Nanobody mutations at the surface of Salisediminibacterium DinB

The surface this nanobody covers on the damage-inducible protein DinB is made of several helices and a neighboring stretch of strand and loop. It mixes aromatic and methionine side chains with histidines and other polar or charged groups. All structures and binding effects described here are computed estimates, and confirming them would take experiments.

Target sequence: MYRRINDFRLDWLASVNKAEQVIDTITDETMDQAMEAGHNTLGSLAWHLTQSAFGIGRMLEVPVKPPAAEEQPKTAEELLAHYHNTAESLELGILQHVKDDMLEDRVHFAGEEMAKGQLLRMIIDHQTHHIGQMTVLLRQAGLKVPGIMGPTKEDIEAKRAQSH

Starting nanobody: QVQLVETGGGLVQAGGSLRLSCAASGNILDIFVMGWFRQAPGKQRELVAAIISFGPANYADSVKGRFTISRDNTKGSVYLQMNSLKPEDTAVYYCAALLWLSRSGEFDYWGRGTQVTVSS

Folding the sequences together gives this model.
Amino acid sequence: MYRRINDFRLDWLASVNKAEQVIDTITDETMDQAMEAGHNTLGSLAWHLTQSAFGIGRMLEVPVKPPAAEEQPKTAEELLAHYHNTAESLELGILQHVKDDMLEDRVHFAGEEMAKGQLLRMIIDHQTHHIGQMTVLLRQAGLKVPGIMGPTKEDIEAKRAQSH
Amino acid sequence: QVQLVETGGGLVQAGGSLRLSCAASGNILDIFVMGWFRQAPGKQRELVAAIISFGPANYADSVKGRFTISRDNTKGSVYLQMNSLKPEDTAVYYCAALLWLSRSGEFDYWGRGTQVTVSS
């Protein structure tokens, strides 16, 4: 549970940067990459991060701009743009409307009663989980995986080549 | 779009058990909350249990300790295990889904319902 909004803001900025790095590697040709047919795709997971950023903002009762699209965007460029815009809108809404003394305030949503600080913790964990799923799918698609939590095999190999 | 299909209803004696299942199809990743509602004849539809995609479950006071909701996010399924059933649990049970992009905060999709009848 967050008890200081600035702690959330720093984690959110880091989490968004990681999400954007991963989404930016998706191409139009690789959007449908899944583990198997009928499973979540790179495109559907990227779109889901956008949807959940909006949904959390609505639960927090902050003004967040809904994504302009009602369905998954058809291009990789649009996937990234929608995520960027929605994630930025959520950050701004939180900074303008949520103070430290409100983080223990509870919201009621679909039969749930949760503290605002719990919701903020949940969106960080939720993004981390799906970013992890996407890095695996990027590998399966043959794409370069960004170093989200540390150097990749490619990063280590590049360092070794420079040490020659 | 999401479609919801309930199964597992039926007739059971008081003190017995039933397990309701709800299969979701379509854009399952769009679903934030899944829940069970019930409606007895002449009464308003009421929430029985709800579960968030990555979070806790919530229950109506009348079913706490007797009913358990669970969710399989991989299959897009939600379940309601109903134990120690009472005649007052007799109702049509509906599966419902709330989307991440829902603006109203009200459930967006509903199943057709399944009848549960508890004989005394």
């Amino acid at each position: 549970m967050y008890r200081r909004i600035n702690d959330f803001r720093l984690d959110w900025l880091a989490s968004v940067n990681k999400a954007e790095q991963v989404i930016d590697t998706i191409t139009d040709e690789t959007m449908d990459q899944a583990m198997e047919a009928g499973h979540n795709t790179l495109g559907s997971l990227a779109w889901h991060l956008t949807q959940s950023a909006f949904g959390i903002g609505r639960m927090l009762e902050v003004p967040v701009k809904p994504p302009a699209a009602e369905e998954q965007p058809k291009t990789a460029e649009e996937l990234l743009a929608h995520y960027h815009n929605t994630a930025e809108s959520l950050e701004l809404g939180i900074l303008q409307h949520v103070k430290d003394d409100m983080l223990e305030d509870r919201v009621h949503f679909a039969g749930e009663e949760m503290a605002k600080g719990q919701l903020l913790r949940m969106i960080i964990d939720h993004q981390t989980h799906h970013i992890g799923q996407m890095t695996v799918l990027l590998r399966q698609a043959g794409l370069k995986v960004p170093g989200i939590m540390g150097p990749t095999k490619e990063d280590i190999e590049a360092k070794r080549a420079q040490s020659h | 779009q999401v479609q919801l299909v309930e199964t597992g209803g039926g007739l059971v004696q008081a003190g017995g058990s039933l397990r309701l299942s709800c299969a979701a199809s379509g854009n399952i990743l769009d679903i934030f909350v899944m829940g069970w509602f019930r409606q007895a004849p002449g009464k308003q539809r009421e929430l029985v249990a709800a579960i968030i995609s990555f979070g806790p479950a919530n229950y109506a006071d009348s079913v706490k300790g007797r009913f358990t909701i669970s969710r399989d996010n991989t299959k897009g399924s939600v379940y309601l295990q109903m134990n120690s059933l009472k005649p007052e649990d007799t109702a049509v049970y509906y599966c419902a889904a709330l989307l991440w992009l829902s603006r109203s905060g009200e459930f967006d999709y509903w199943g057709r319902g399944t009848q549960v009848t508890v004989s005394s």

Residues are numbered sequentially along each chain, without an antibody numbering scheme. Each design is compared with the parent, meaning the best design up to that point.

At the start, the binder's CDR1 places Leu29 against target Asn40, Ser44, Leu45 and His48, Asp30 at Gln51, and Phe32 and Val33 around Phe109. In CDR2, the binder's Phe54 meets target Met122 and His126. In CDR3, Trp100 lies along the target helix bearing His48, Gln51, Ser52 and Ile56, while the backbone of Ser102 hydrogen-bonds to target Arg58.

Design 1. Introducing Leu101Phe into the binder leaves its predicted affinity about unchanged. In CDR3, Leu101 touches target Gln51, Phe54 and Pro67, and the aromatic ring keeps Gln51 and Phe54 but not the proline. Elsewhere the binder gains some packing, including Trp100 against target His126, but loses the hydrogen bond from Asp30 to target Gln51 and the contact of Leu29 with target Ser44. These changes may roughly cancel, and the parent stays.

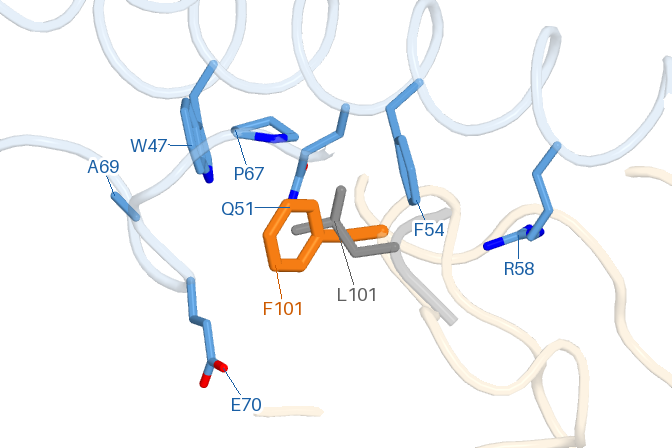
Leu101Phe near target Gln51, Phe54 and Pro67, with the old side chain in gray, the new one in orange and target residues in blue. Throughout, dashed lines are the polar contacts of just the one model drawn; the text follows the consensus of the predictions, so the two can differ.

Design 2. For Leu101Ser + Phe107Ser, both in CDR3, predicted binding is higher. Ser101 keeps only target Gln51 from the leucine's partners. Phe107 has no consistent contact with the target, and its replacement just grazes Ala110. The binder's Leu47 and Ala50 now reach target Gly111, and Phe32 reaches Met122, although the hydrogen bonds from Leu29 and Asp30 disappear. Removing two bulky side chains may let the binder settle differently, but neither mutation can be credited alone. This design becomes the parent.

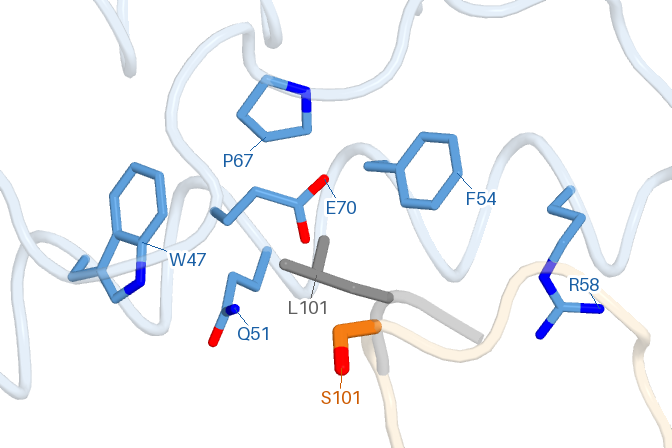
Leu101Ser beside target Gln51, Phe54, Arg58 and Pro67.

Design 3. Given Ser101Ile, the model expects greatly diminished binding. Binder residue 101 touches target Gln51 both before and after, so the contacts do not explain the drop. Bulk alone is a doubtful cause, since leucine and phenylalanine fare alike here in the starting background. Isoleucine branches right beside the backbone, which may suit this loop poorly. Ser101 stays.

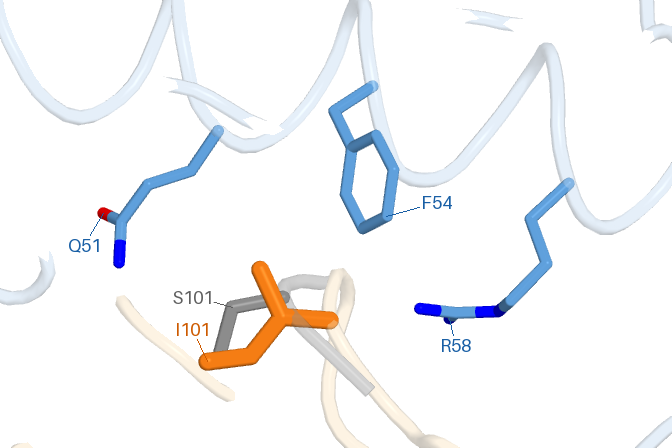
Ser101Ile with target Gln51, Phe54 and Arg58.

Design 4. If the binder is edited by Val33Thr, it is predicted to bind much less strongly. Val33 in CDR1 rests against target Phe109, Ala110 and Glu112, whereas the threonine variant cannot be placed on the target with confidence. The two side chains have nearly the same shape, with a hydroxyl replacing a methyl. A likely inference is that this largely nonpolar patch gives the hydroxyl too little in return for the water it must shed. Val33 is kept.

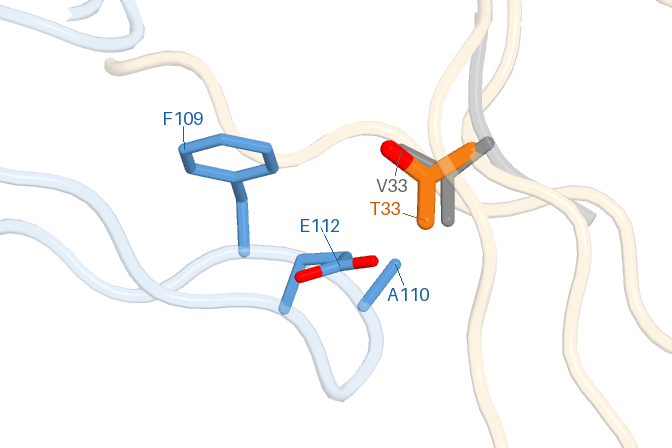
Val33Thr overlaid on the parent's pose, next to target Phe109, Ala110 and Glu112.

Design 5. The mutation under evaluation is Leu98Ile, and the result is a looser predicted binder than the parent. Either side chain at this CDR3 position contacts target Phe109 and Ala110. The losses lie elsewhere, as the binder's Ala50 parts from target Gly111 and Ser101 from target Gln51. Moving the branch closer to the backbone may shift the binder slightly, suggesting that shape matters here as well as hydrophobicity. Leu98 remains.

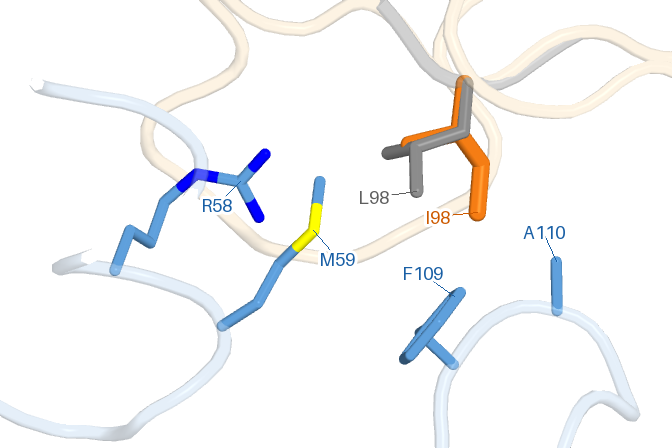
Leu98Ile with target Phe109, Ala110, Arg58 and Met59.

Design 6. Asp30Thr + Phe32Trp, both in CDR1, is a large predicted regression from the parent. Asp30 only brushes target His48 and Gln51, while Phe32 sits among target Met59, Phe109 and Met122. The double mutant yields no reliable binding geometry, so its contacts are unknown. The larger indole could crowd that hydrophobic cluster, but its effect cannot be separated from the loss of the aspartate. Neither mutation is carried forward.

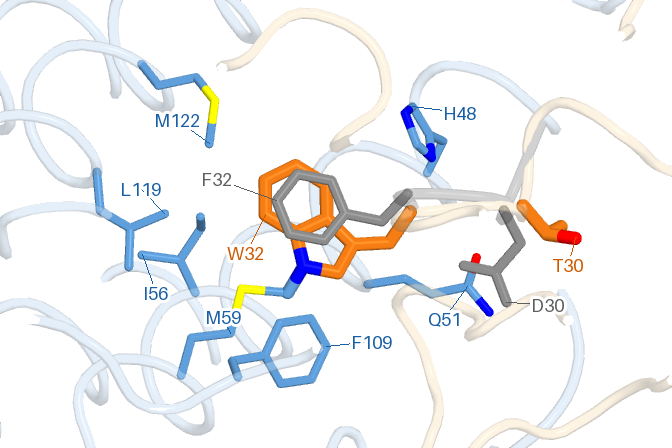
Asp30Thr + Phe32Trp among target His48, Gln51, Met59, Phe109 and Met122.

Design 7. Introducing Asp30Ser + Leu98Pro sharply decreases predicted affinity. In the parent, Asp30 is at the margin of the interface and Leu98 covers target Phe109 and Ala110, but the model finds no trustworthy placement for the variant. Proline removes a backbone NH and restricts the chain near the base of CDR3, making it a plausible cause. The serine may also contribute, and the parent stands.

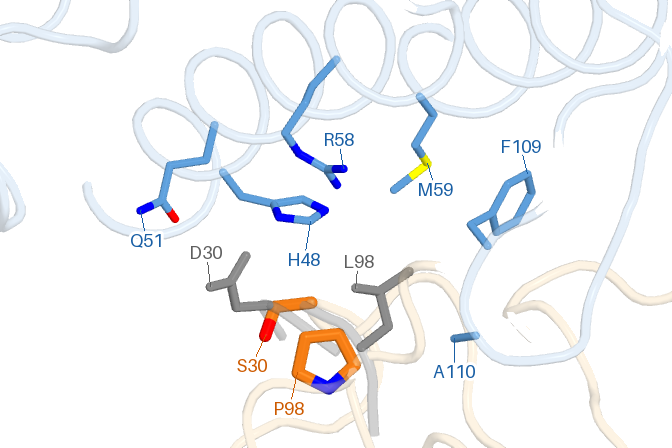
Asp30Ser + Leu98Pro overlaid on the parent's pose, with target His48, Gln51, Phe109 and Ala110.

Design 8. For Phe54Trp + Leu98Pro, predicted binding is far lower. The binder's Phe54 lies against target Met122 and His126 in the parent, and once more the variant's position on the target is uncertain. Sharing Leu98Pro with the previous design strengthens the suspicion against proline, though it is never tested alone. The result therefore says little about tryptophan at binder position 54. Both mutations are dropped.

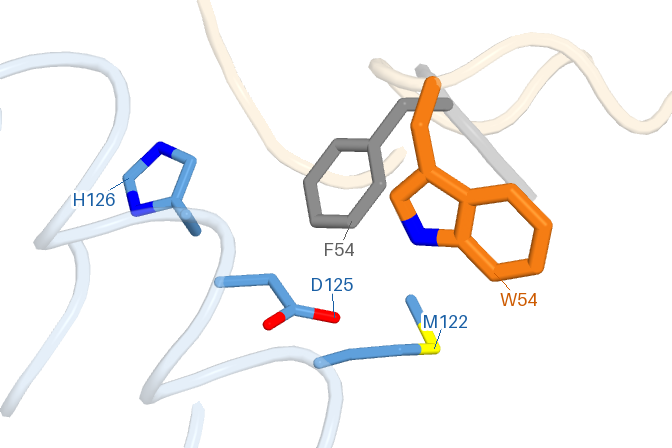
Phe54Trp beside target Met122, Asp125 and His126.

Design 9. Given Gly105Asn, the model expects improved binding. Gly105 in CDR3 makes only glancing contact with target Arg58, Phe109 and Ala110. Asparagine hydrogen-bonds to Arg58, lies against Met59 and Phe109, and forms a backbone-to-backbone hydrogen bond with Ala110. The backbones of the binder's Trp100 and Ser104 also gain hydrogen bonds to target Arg58. An amide is a good partner for arginine, and it appears to help organize the loop around that residue. This design is the new parent.

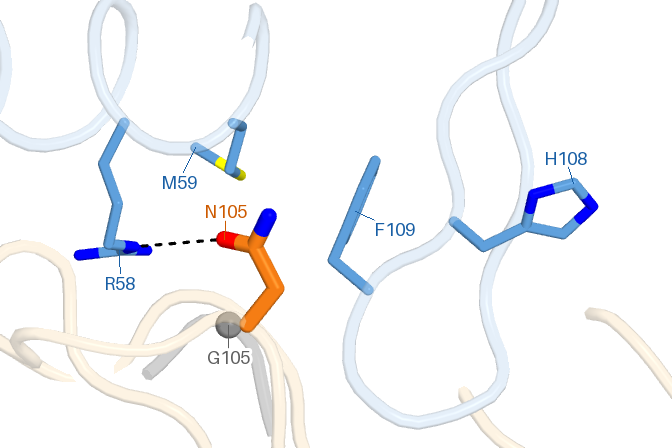
Gly105Asn with target Arg58, Met59, His108 and Phe109.

Design 10. If the binder is edited by Ser102Trp, it is expected to bind far less strongly. Ser102 in CDR3 hydrogen-bonds to target Arg58 through its backbone, and no dependable complex emerges with tryptophan. In principle another side chain could keep a backbone bond, so the bulky ring may instead disturb the loop's shape or crowd the target. Ser102 is retained.

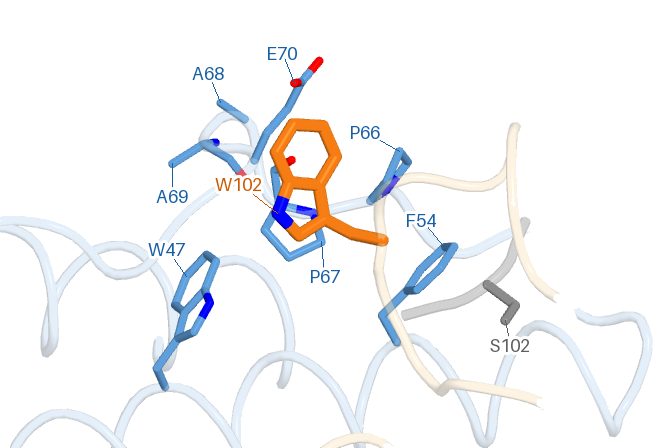
Ser102Trp overlaid on the parent's pose, near target Trp47, Phe54, Pro66 and Pro67.

Design 11. The mutation under evaluation is Phe32Val, and the result is a tighter predicted binder than the parent. Phe32 contacts target Met59, Phe109 and Met122, of which valine keeps only Met59. The binder's Asn105 also loses its contact with Met59. In exchange, target Glu112 gains packing from the binder's Val33 and Asn58 and a hydrogen bond from the backbone of Ile52. The smaller side chain seems to let CDR1 and CDR2 close onto the target's strand, outweighing the lost aromatic contacts. Val32 passes into the parent.

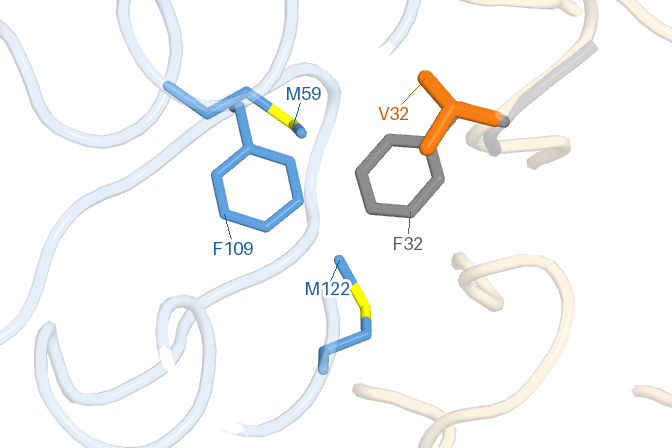
Phe32Val with target Met59, Phe109 and Met122.

Design 12. Ser102Ile is a large predicted regression from the parent. Where serine supports a backbone hydrogen bond to target Arg58, isoleucine leaves the binding mode unresolved. Two quite different large, nonpolar side chains have now had the same effect, which suggests that this CDR3 position needs something small or polar. The parent keeps its serine.

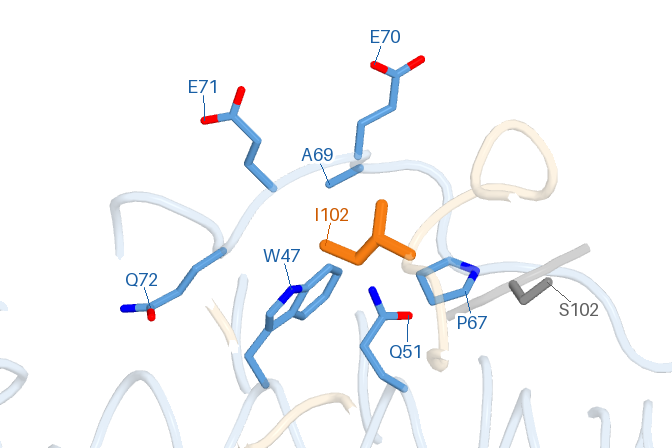
Ser102Ile overlaid on the parent's pose, near target Trp47, Gln51, Pro67 and Glu70.

Design 13. Introducing Ser101Glu decreases predicted affinity. Like serine, glutamate touches target Gln51, and it gains no new partner for its charge. Over in CDR1, Leu29 loses both its contact with target Asn40 and its backbone hydrogen bond to His48, a bond the parent has by now recovered. The longer, charged side chain may nudge that edge of the binder away, though the link is indirect. The mutation is not adopted.

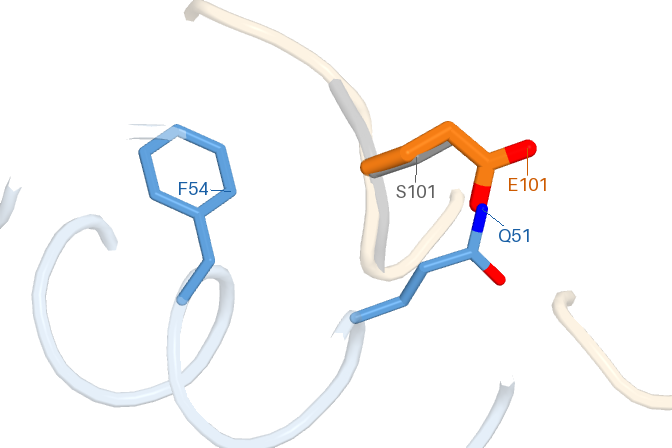
Ser101Glu beside target Gln51 and Phe54.

Design 14. For Asn105Gly, predicted binding is much lower. In the parent, Asn105 hydrogen-bonds to the side chain and backbone of target Arg58, touches Phe109 and pairs with the backbone of Ala110. Glycine keeps only a faint contact with Arg58. The binder's Val33 and Ala50 also lose contacts at the target's Gly111–Glu112 segment, and a new hydrogen bond from Arg103 to the backbone of target Pro67 does not compensate. This reversal supports the value of Asn105, which stays.

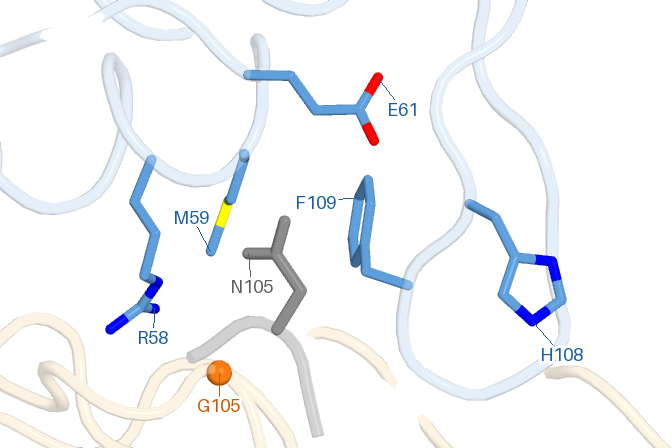
Asn105Gly with target Arg58, Met59, Glu61 and Phe109.

Design 15. Given Val32Phe + Ala57Thr, the model expects diminished binding. Phenylalanine regains target Phe109 and Met122, while binder residue 57 in CDR2 only skims target Glu112 as either alanine or threonine. The contacts that Val33, Ile52 and Asn58 gained with target Glu112 in design 11 all vanish. That mirror image points to position 32, although a contribution from the threonine cannot be excluded. The parent is unchanged.

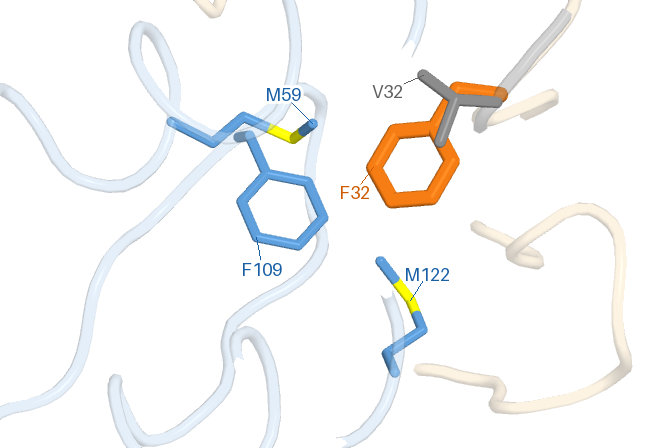
Val32Phe among target Met59, Phe109 and Met122.

The best design overall is design 11, which carries Phe32Val + Leu101Ser + Gly105Asn + Phe107Ser. It is predicted to bind far better than the starting nanobody, and its interface is modelled with confidence.

Final sequence: QVQLVETGGGLVQAGGSLRLSCAASGNILDIVVMGWFRQAPGKQRELVAAIISFGPANYADSVKGRFTISRDNTKGSVYLQMNSLKPEDTAVYYCAALLWSSRSNESDYWGRGTQVTVSS

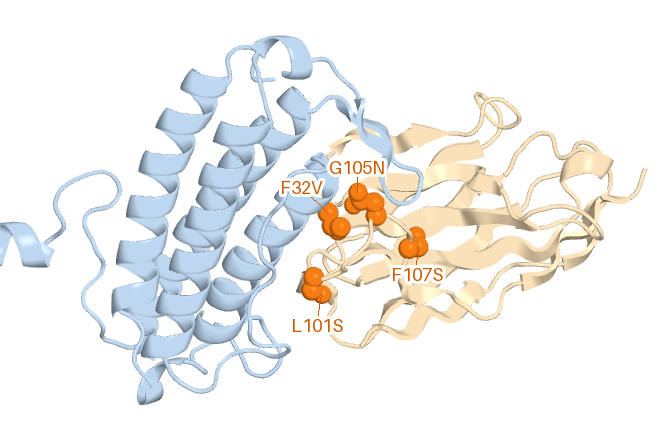
The final complex, with the target in pale blue, the binder in pale orange and the side chains that differ from the start as orange spheres.

Against this target, the predictions favor a CDR3 that gathers around Arg58, with an asparagine at binder position 105 and hydrogen bonds from the backbones of Leu99, Trp100, Ser102 and Ser104. They also favor close nonpolar packing on target Phe109 and Ala110 from Val33 and Leu98. A modest side chain such as valine at binder position 32 appears to let Ile52 and its neighbors reach target Glu112.

The rest of the modelled interface rests on the binder's Trp100 along the target's His48–Met59 stretch, Leu29 at target Asn40 and His48, and Phe54 against target Met122 and His126. None of these is varied alone, so their importance is inferred from contacts. Serine is favored at binder positions 101 and 102, with the caveat that Ser101 arrives together with Ser107.

The predictions argue against threonine at binder position 33, isoleucine at 98, isoleucine or glutamate at 101, large nonpolar residues at 102 and glycine at 105. Phenylalanine at 32 does less well than valine, while tryptophan there and proline at 98 are suspect only from paired mutations. Overall, the predictions favor a close fit and well-placed hydrogen bonds over added hydrophobic bulk.